# Substitutions in a minibinder against a TipAS domain protein

The target is a bacterial TipAS antibiotic-recognition domain-containing protein.

Target sequence: MLSLEGRDMMTAEATNDAEARVKAASTHLYEAMTHHFGPLDLGAHQPIVRAISEYAQRNREHDDAGIQQASAHVYEALSRHFGPLDLAANDPLVKALAEYGDACRAAGLKA

Starting binder sequence: MSEKEKKQLKLLKLMDEFLSLRRELIKNNPEKFSKKEIDMTRQIAVYMFIIGFMIVKKTNNPELKAMGKRVMSKALKLEDLLEQ

Backbone model:
């Protein structure tokens, strides 16, 4: 006869497995993104982070002209650093993202 | 739609899903995420904003523009949550 204790233990193990799987997937995603972008300092004082912060502020204010100006600043910062960026063929990134979604669905989460 | 565009759309949809799920997980369980995991998530959100932004700027495909803007918006919402 299954006890409440046995049912709780099986539920706890399934929850722990799902959490571990989500954690692993998020770590793999981070590694794939840092590998893809190379040595990129994303500290708050970096020009691209400051430009994105400006964009976010204008977006919260619904300031369309400010959004356009901030977009130009973001584009200039990215173009200076990356040049042509081709994102279409990054299989490790796609794989890590798919793993994350799969792990969350196994845990009963939906977007 | 070209093969390049199909891959870009798949990428954007997966990032859109991650941003929604990650936000909900952290919003509902803030005590379960270490400072290291929060910092990692913040950086992921910045990367996803960058990817969405560059696709939006370079593409002529309206479906990619719409999804890229959606990813950008969700990335910013996730960053806002993490700064609380």
């Amino acid at each position: 006869m299954l006890s409440l204790e046995g049912r709780d233990m099986m539920t706890a193990e399934a929850t722990n497995d799902a959490e571990a799987r989500v954690k692993a997937a998020s770590t793999h995603l981070y590694e794939a993104m840092t590998h893809h972008f190379g040595p990129l300092d994303l500290g708050a004082h970096q020009p691209i982070v400051r430009a994105i912060s400006e964009y976010a502020q204008r977006n919260r204010e619904h300031d369309d002209a400010g959004i356009q100006q901030a977009s130009a600043h973001v584009y200039e910062a990215l173009s200076r650093h990356f040049g042509p960026l081709d994102l279409a063929a990054n299989d490790p990134l796609v794989k890590a993202l798919a793993e994350y979604g799969d792990a969350c669905r196994a845990a009963g989460l939906k977007a | 739609m070209s093969e390049k565009e199909k891959k870009q759309l798949k990428l954007l949809k997966l990032m859109d899903e991650f941003l929604s799920l990650r936000r909900e997980l952290i919003k509902n369980n803030p005590e379960k995420f270490s400072k290291k995991e929060i910092d990692m998530t913040r950086q992921i959100a910045v990367y996803m904003f960058i990817i969405g932004f560059m696709i939006v700027k370079k593409t002529n495909n309206p479906e990619l523009k719409a999804m890229g803007k959606r990813v950008m918006s969700k990335a910013l919402k996730l960053e806002d949550l993490l700064e609380q």

Every structure and every effect on binding described here comes from computation rather than experiment.

## Helix 1 and its neighbors

With Phe18Tyr and Leu21Phe, the binder is expected to bind more tightly than the starting design. Both positions lie in helix 1. Tyr18 keeps the old contacts with target Leu29, Leu97 and Tyr100. Phe21 trades target Tyr100 for Gly101 while staying against Cys104, Leu109, Lys110 and Ala111, and binder Arg22 gains a hydrogen bond to target Ser26. The larger side chain at 21 may fill its site better, though neither substitution is tested alone. Both are carried forward into the reference, the best design so far, on which each new variant is built.

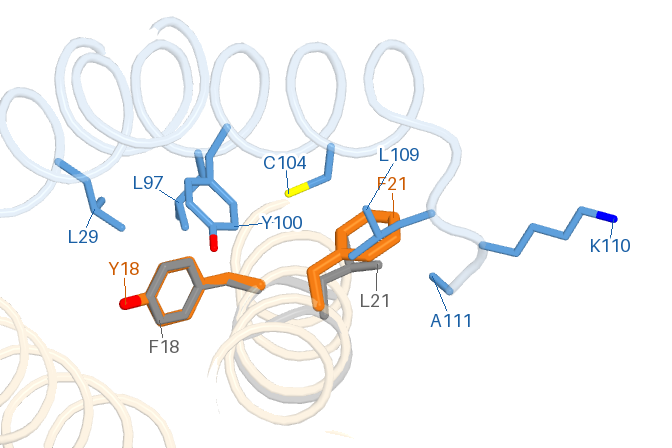
Phe18Tyr and Leu21Phe near target Leu29, Leu97, Tyr100, Cys104 and Leu109, with old side chains in gray, new ones in orange and target residues in blue. In every panel, a dashed line is a polar contact in that particular model; the text follows the consensus of the predictions, so the two can differ.

When Leu14Ile and Ile44Val are applied, contact with the target should weaken sharply. In the reference, binder Leu14 rests on target Val94, Leu97 and Ala98, while Ile44 in helix 2 meets target Leu29, Tyr30 and Met33. The variant cannot be placed reliably on the target, so its contacts are unknown. Both substitutions stay hydrophobic, which suggests that shape matters at one or both sites.

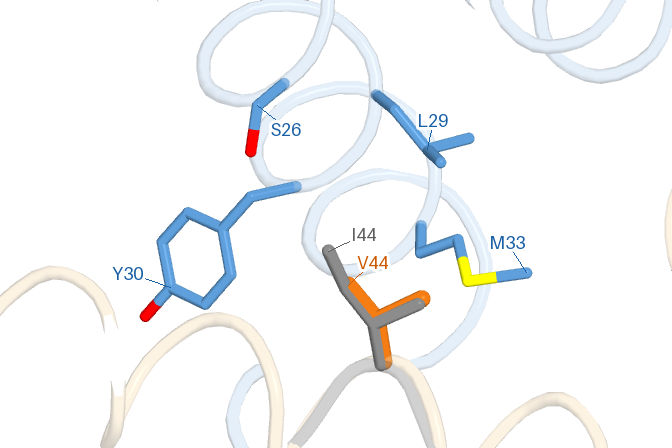
Ile44Val beside target Ser26, Leu29, Tyr30 and Met33.

Once Arg22Met and Leu76His are introduced, binding is expected to fall far below that of the reference. Met22 lies against target Tyr100 and forms a backbone hydrogen bond with it, but the bond to Ser26 is gone. In helix 3, His76 keeps leucine's contact with target Ala56 but loses Tyr55, and binder Asp80 loses its salt bridge to target Arg60. Removing a hydrogen bond donor or putting a polar ring on a hydrophobic patch could each be costly.

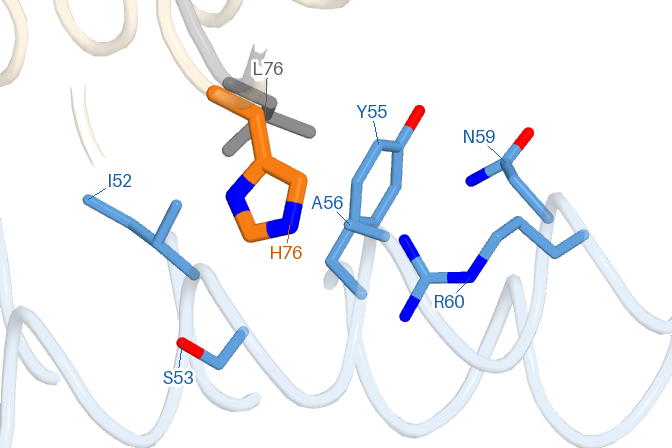
Leu76His near target Tyr55, Ala56 and Arg60.

With Glu17Asp and Ile55Val in place, the target is predicted to be engaged less well than by the reference. Each side chain loses one carbon. Asp17 in helix 1 retains the salt bridge to target Arg105, and Val55 in helix 2 only grazes target Leu87, as isoleucine does. These contacts do not explain the decline.

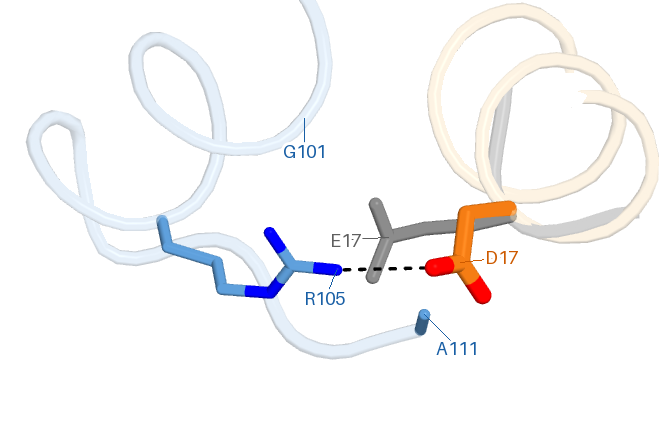
Glu17Asp with target Gly101, Arg105 and Ala111.

With Leu11Ala and Lys58Phe, predicted binding weakens greatly. Ala11 gives up leucine's contact with target Leu93 and hardly reaches Val94 or Leu97. Further along helix 1, Leu14 loses target Val94 and Tyr18 loses target Leu97. In helix 2, Phe58 leans on target Tyr75 in place of lysine's hydrogen bond to the backbone of Leu85. Looser packing along helix 1 is a plausible cause, although position 58 may contribute.

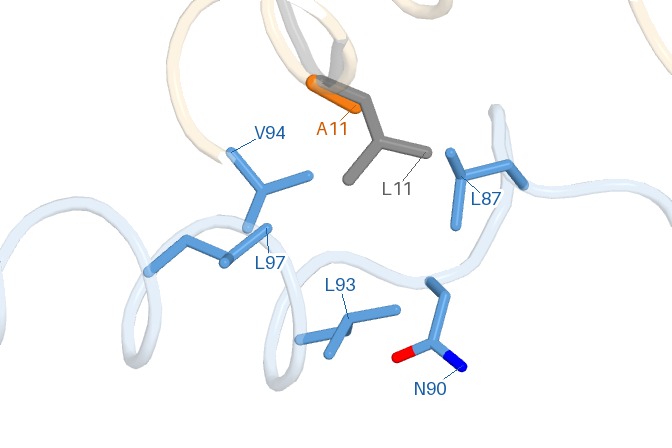
Leu11Ala near target Leu93, Val94 and Leu97.

With Tyr18Phe and Phe21Ala, the binder is expected to bind much less tightly. No dependable arrangement of the complex emerges. Because Phe18 restores the original residue, this variant differs from the starting design only at position 21, which points to the alanine. A methyl group probably cannot cover the target surface around Cys104 and Leu109 as leucine or phenylalanine does.

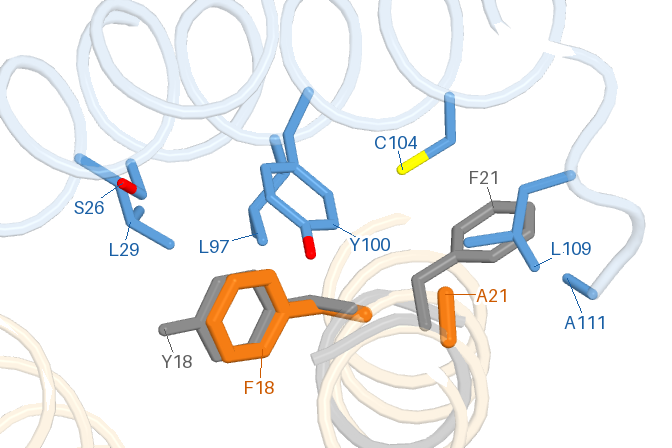
Tyr18Phe and Phe21Ala among target Leu29, Leu97, Tyr100, Cys104 and Leu109.

When Gln8Leu and Met15Ala are applied, contact with the target should strengthen. Gln8, early in helix 1, has no stable partner, whereas Leu8 settles against target Leu87 and Ala88. Nearby, binder Lys4 reaches target Ala88, and binder Lys7 gains a backbone hydrogen bond with target Asn90 and a salt bridge to Asp91. Ala15 gives up most of methionine's contact with target Leu97, and binder Ile44 and Met54 lose target Met33 and Leu87, respectively. The longer footprint of helix 1 seems to outweigh these losses. Both substitutions join the reference.

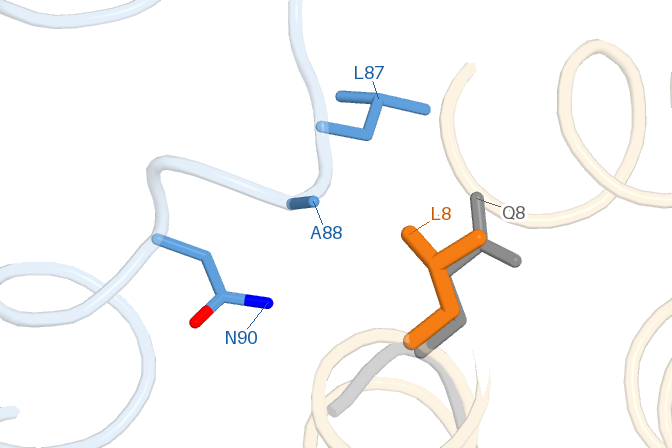
Gln8Leu beside target Leu87, Ala88 and Asn90.

## Helix 2 and the edges of the interface

Once Phe21Ala and Phe53Tyr are combined, binding is expected to drop steeply relative to the new reference. Ala21 loses phenylalanine's broad contact and only brushes target Tyr100 and Cys104. Tyr53 keeps the ring against target Val74, Tyr75 and Leu78 and adds hydrogen bonds to Ser71. Since both variants containing Ala21 fare badly, the gap it leaves is the likelier cause, and the effect of Tyr53 alone remains unknown.

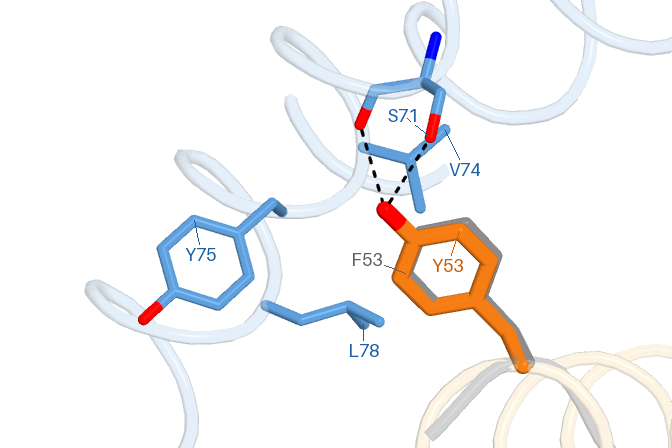
Phe53Tyr with target Ser71, Val74, Tyr75 and Leu78.

With Leu25Asp and Tyr47Arg in place, the target should be engaged about as well as by the reference, which stays unchanged. Asp25 still touches target Leu109. Like tyrosine, Arg47 lies along target Met33, Phe37 and Leu40 and bonds to the backbone of Gly38, though it drops the bond to the backbone of Leu40. Binder Gln43 takes up that partner and releases its bond to target Tyr30. Arginine's long stem and polar tip may imitate tyrosine's ring and hydroxyl.

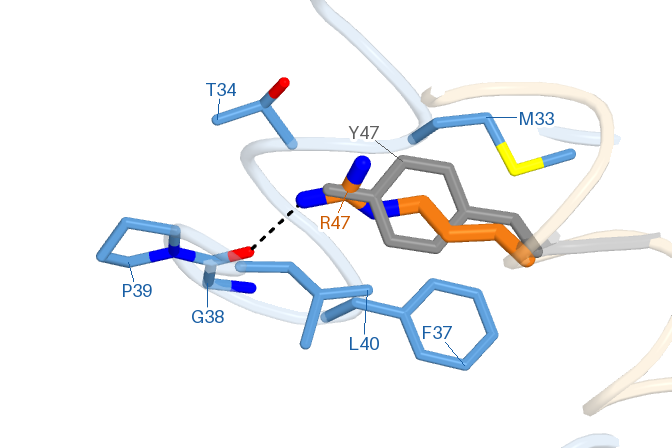
Tyr47Arg near target Met33, Phe37, Gly38 and Leu40.

With Lys10Thr and Lys58Arg, predicted binding holds roughly steady. Thr10 preserves lysine's contact with target Val94. Lys58 has no lasting partner in this reference, while Arg58 forms a hydrogen bond to the backbone of target Leu85. Such a bond may bring little net gain because it competes with water. Neither substitution is kept.

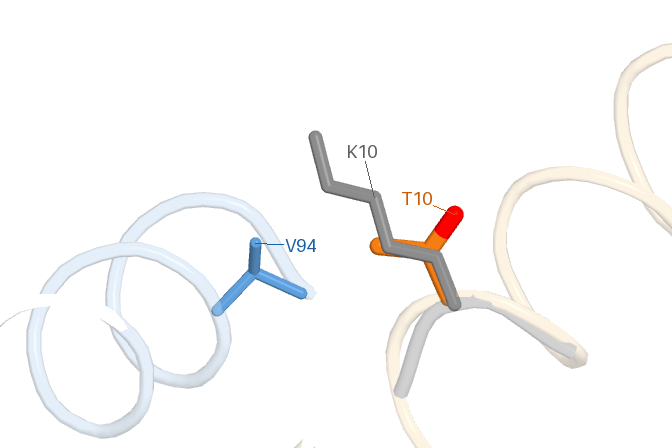
Lys10Thr next to target Val94.

With Ile44Ser and Phe53Val, the binder is expected to bind less tightly. Ile44 sits against target Leu29 and Tyr30, whereas the small, polar Ser44 only skims Tyr30 and Met33. Val53 still meets target Val74, Tyr75 and Leu78 but no longer reaches Ser71. Binder Arg22 also loses its bond to target Ser26. Both substitutions take hydrophobic bulk from helix 2, which probably loosens the fit.

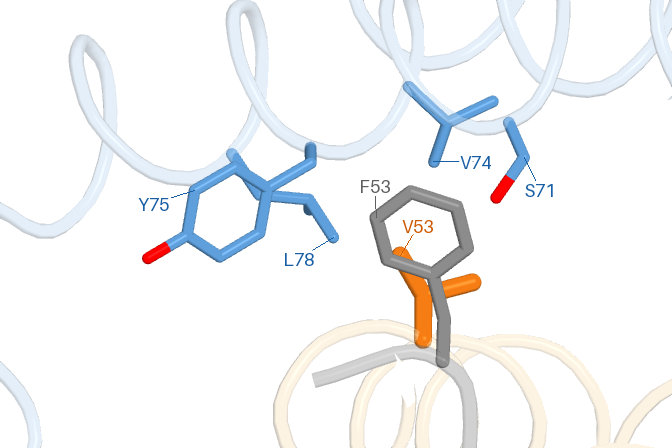
Phe53Val with target Ser71, Val74, Tyr75 and Leu78.

When Lys32Ala and Ile50Val are applied, contact with the target should persist at about the same strength, and the reference stands. Ala32, in the loop between the first two binder helices, loses the salt bridge to target Glu19. Val50 retains isoleucine's contacts with target Leu78 and Phe82. The loop's salt bridge appears dispensable, and position 50 seems to accept a slightly smaller hydrophobic residue.

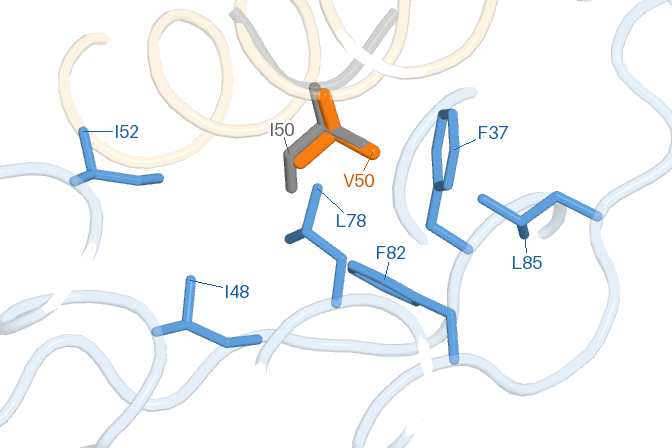
Ile50Val among target Phe37, Ile52, Leu78 and Phe82.

## Helix 1 and the middle of helix 2

Once Glu17Ser and Leu25Tyr are introduced, binding is expected to stay about level with the reference, so neither is kept. Ser17 loses the salt bridge to target Arg105, while Tyr25 keeps target Leu109 and adds Val22. Either the bridge contributes little or the added packing offsets its loss.

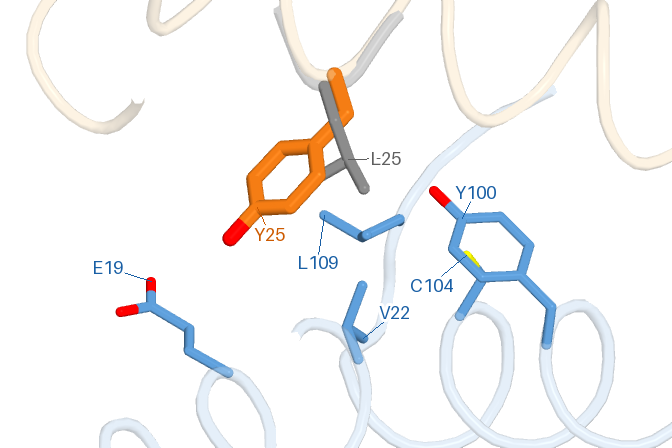
Leu25Tyr near target Glu19, Val22 and Leu109.

With Arg22Lys and Leu25Asp in place, the target is predicted to be held about as well as by the reference, which again stands. Arg22 bonds to target Ser26 and Tyr100; Lys22 keeps the first bond and simply rests against the tyrosine. Asp25 leaves target Leu109 and sits near the negatively charged Glu19. Lysine seems to preserve arginine's useful chemistry, and water may soften the repulsion at position 25.

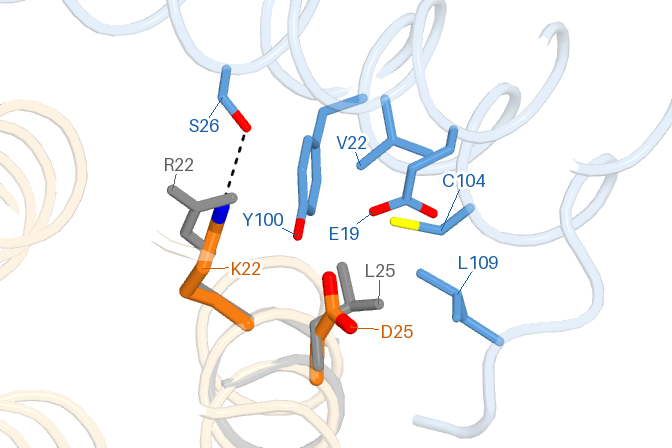
Arg22Lys and Leu25Asp with target Glu19, Ser26, Tyr100 and Leu109.

With Arg22Tyr and Phe49Tyr, modelled binding weakens greatly. Tyr22 loses both of arginine's hydrogen bonds and scarcely meets target Tyr100. Tyr49 in helix 2 keeps phenylalanine's contacts with target Ile52 and Tyr55. Across the variants at position 22, lysine keeps the bond to target Ser26 while methionine and tyrosine lose it, a pattern that matches the outcomes. An unpaired hydroxyl at position 49 could also carry a cost.

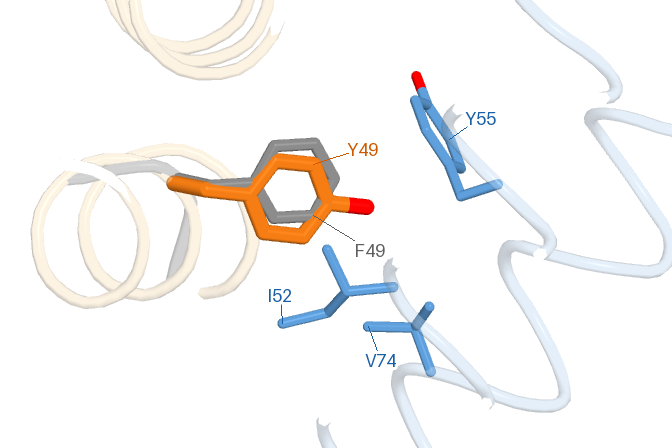
Phe49Tyr beside target Ile52, Tyr55 and Val74.

With Leu14Asn and Ile44Gln, the binder is expected to bind far less tightly. Asn14 keeps target Leu97 but loses Val94 and Ala98. Gln44 stays on target Tyr30 and bonds to the backbone of Ser26, but loses Leu29. Burying amides strips them of water, a cost that the new bond probably cannot repay. This pair of positions fares badly with both the polar and the hydrophobic replacements tried.

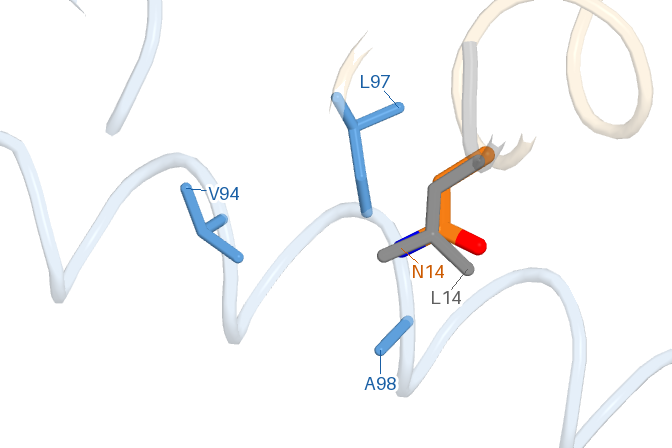
Leu14Asn with target Val94, Leu97 and Ala98.

## The whole interface

The best design carries Gln8Leu, Met15Ala, Phe18Tyr and Leu21Phe. It is predicted to bind far better than the starting design, and its interface is modelled with confidence.

Final binder sequence: MSEKEKKLLKLLKLADEYLSFRRELIKNNPEKFSKKEIDMTRQIAVYMFIIGFMIVKKTNNPELKAMGKRVMSKALKLEDLLEQ

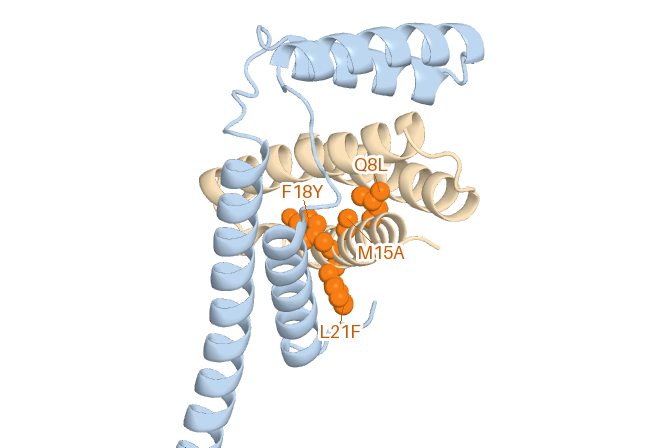
The final complex, with the target in pale blue, the binder in pale orange and the side chains that differ from the start as orange spheres.

The predictions favor a long, closely fitting hydrophobic face on the binder, though paired substitutions leave each position's role an inference. On helix 1, they favor Leu8 against target Leu87 and Ala88, Leu11 and Leu14 around target Val94, Tyr18 against target Leu29, Leu97 and Tyr100, and a bulky Phe21 by target Cys104 and Leu109. Alanine suffices at 15 alongside Leu8. Position 22 appears to need a long, positively charged donor, arginine or lysine, that reaches target Ser26.

On helix 2, they favor Ile44 against target Leu29 and Tyr30, Phe49 against target Ile52 and Tyr55, and Phe53 by target Val74, Tyr75 and Leu78. Leu76 in helix 3 adds nonpolar contact with target Tyr55. Binder positions 10, 25 and 32 look more permissive, as do arginine at 47 or 58 and valine at 50.

The predictions argue against alanine at 21 and, less certainly, against shrinking 11, 53 or 55, reshaping 14 and 44, or adding polar groups at 14, 44, 49 or 76. An added hydrogen bond does not appear to make up for lost hydrophobic packing on this target.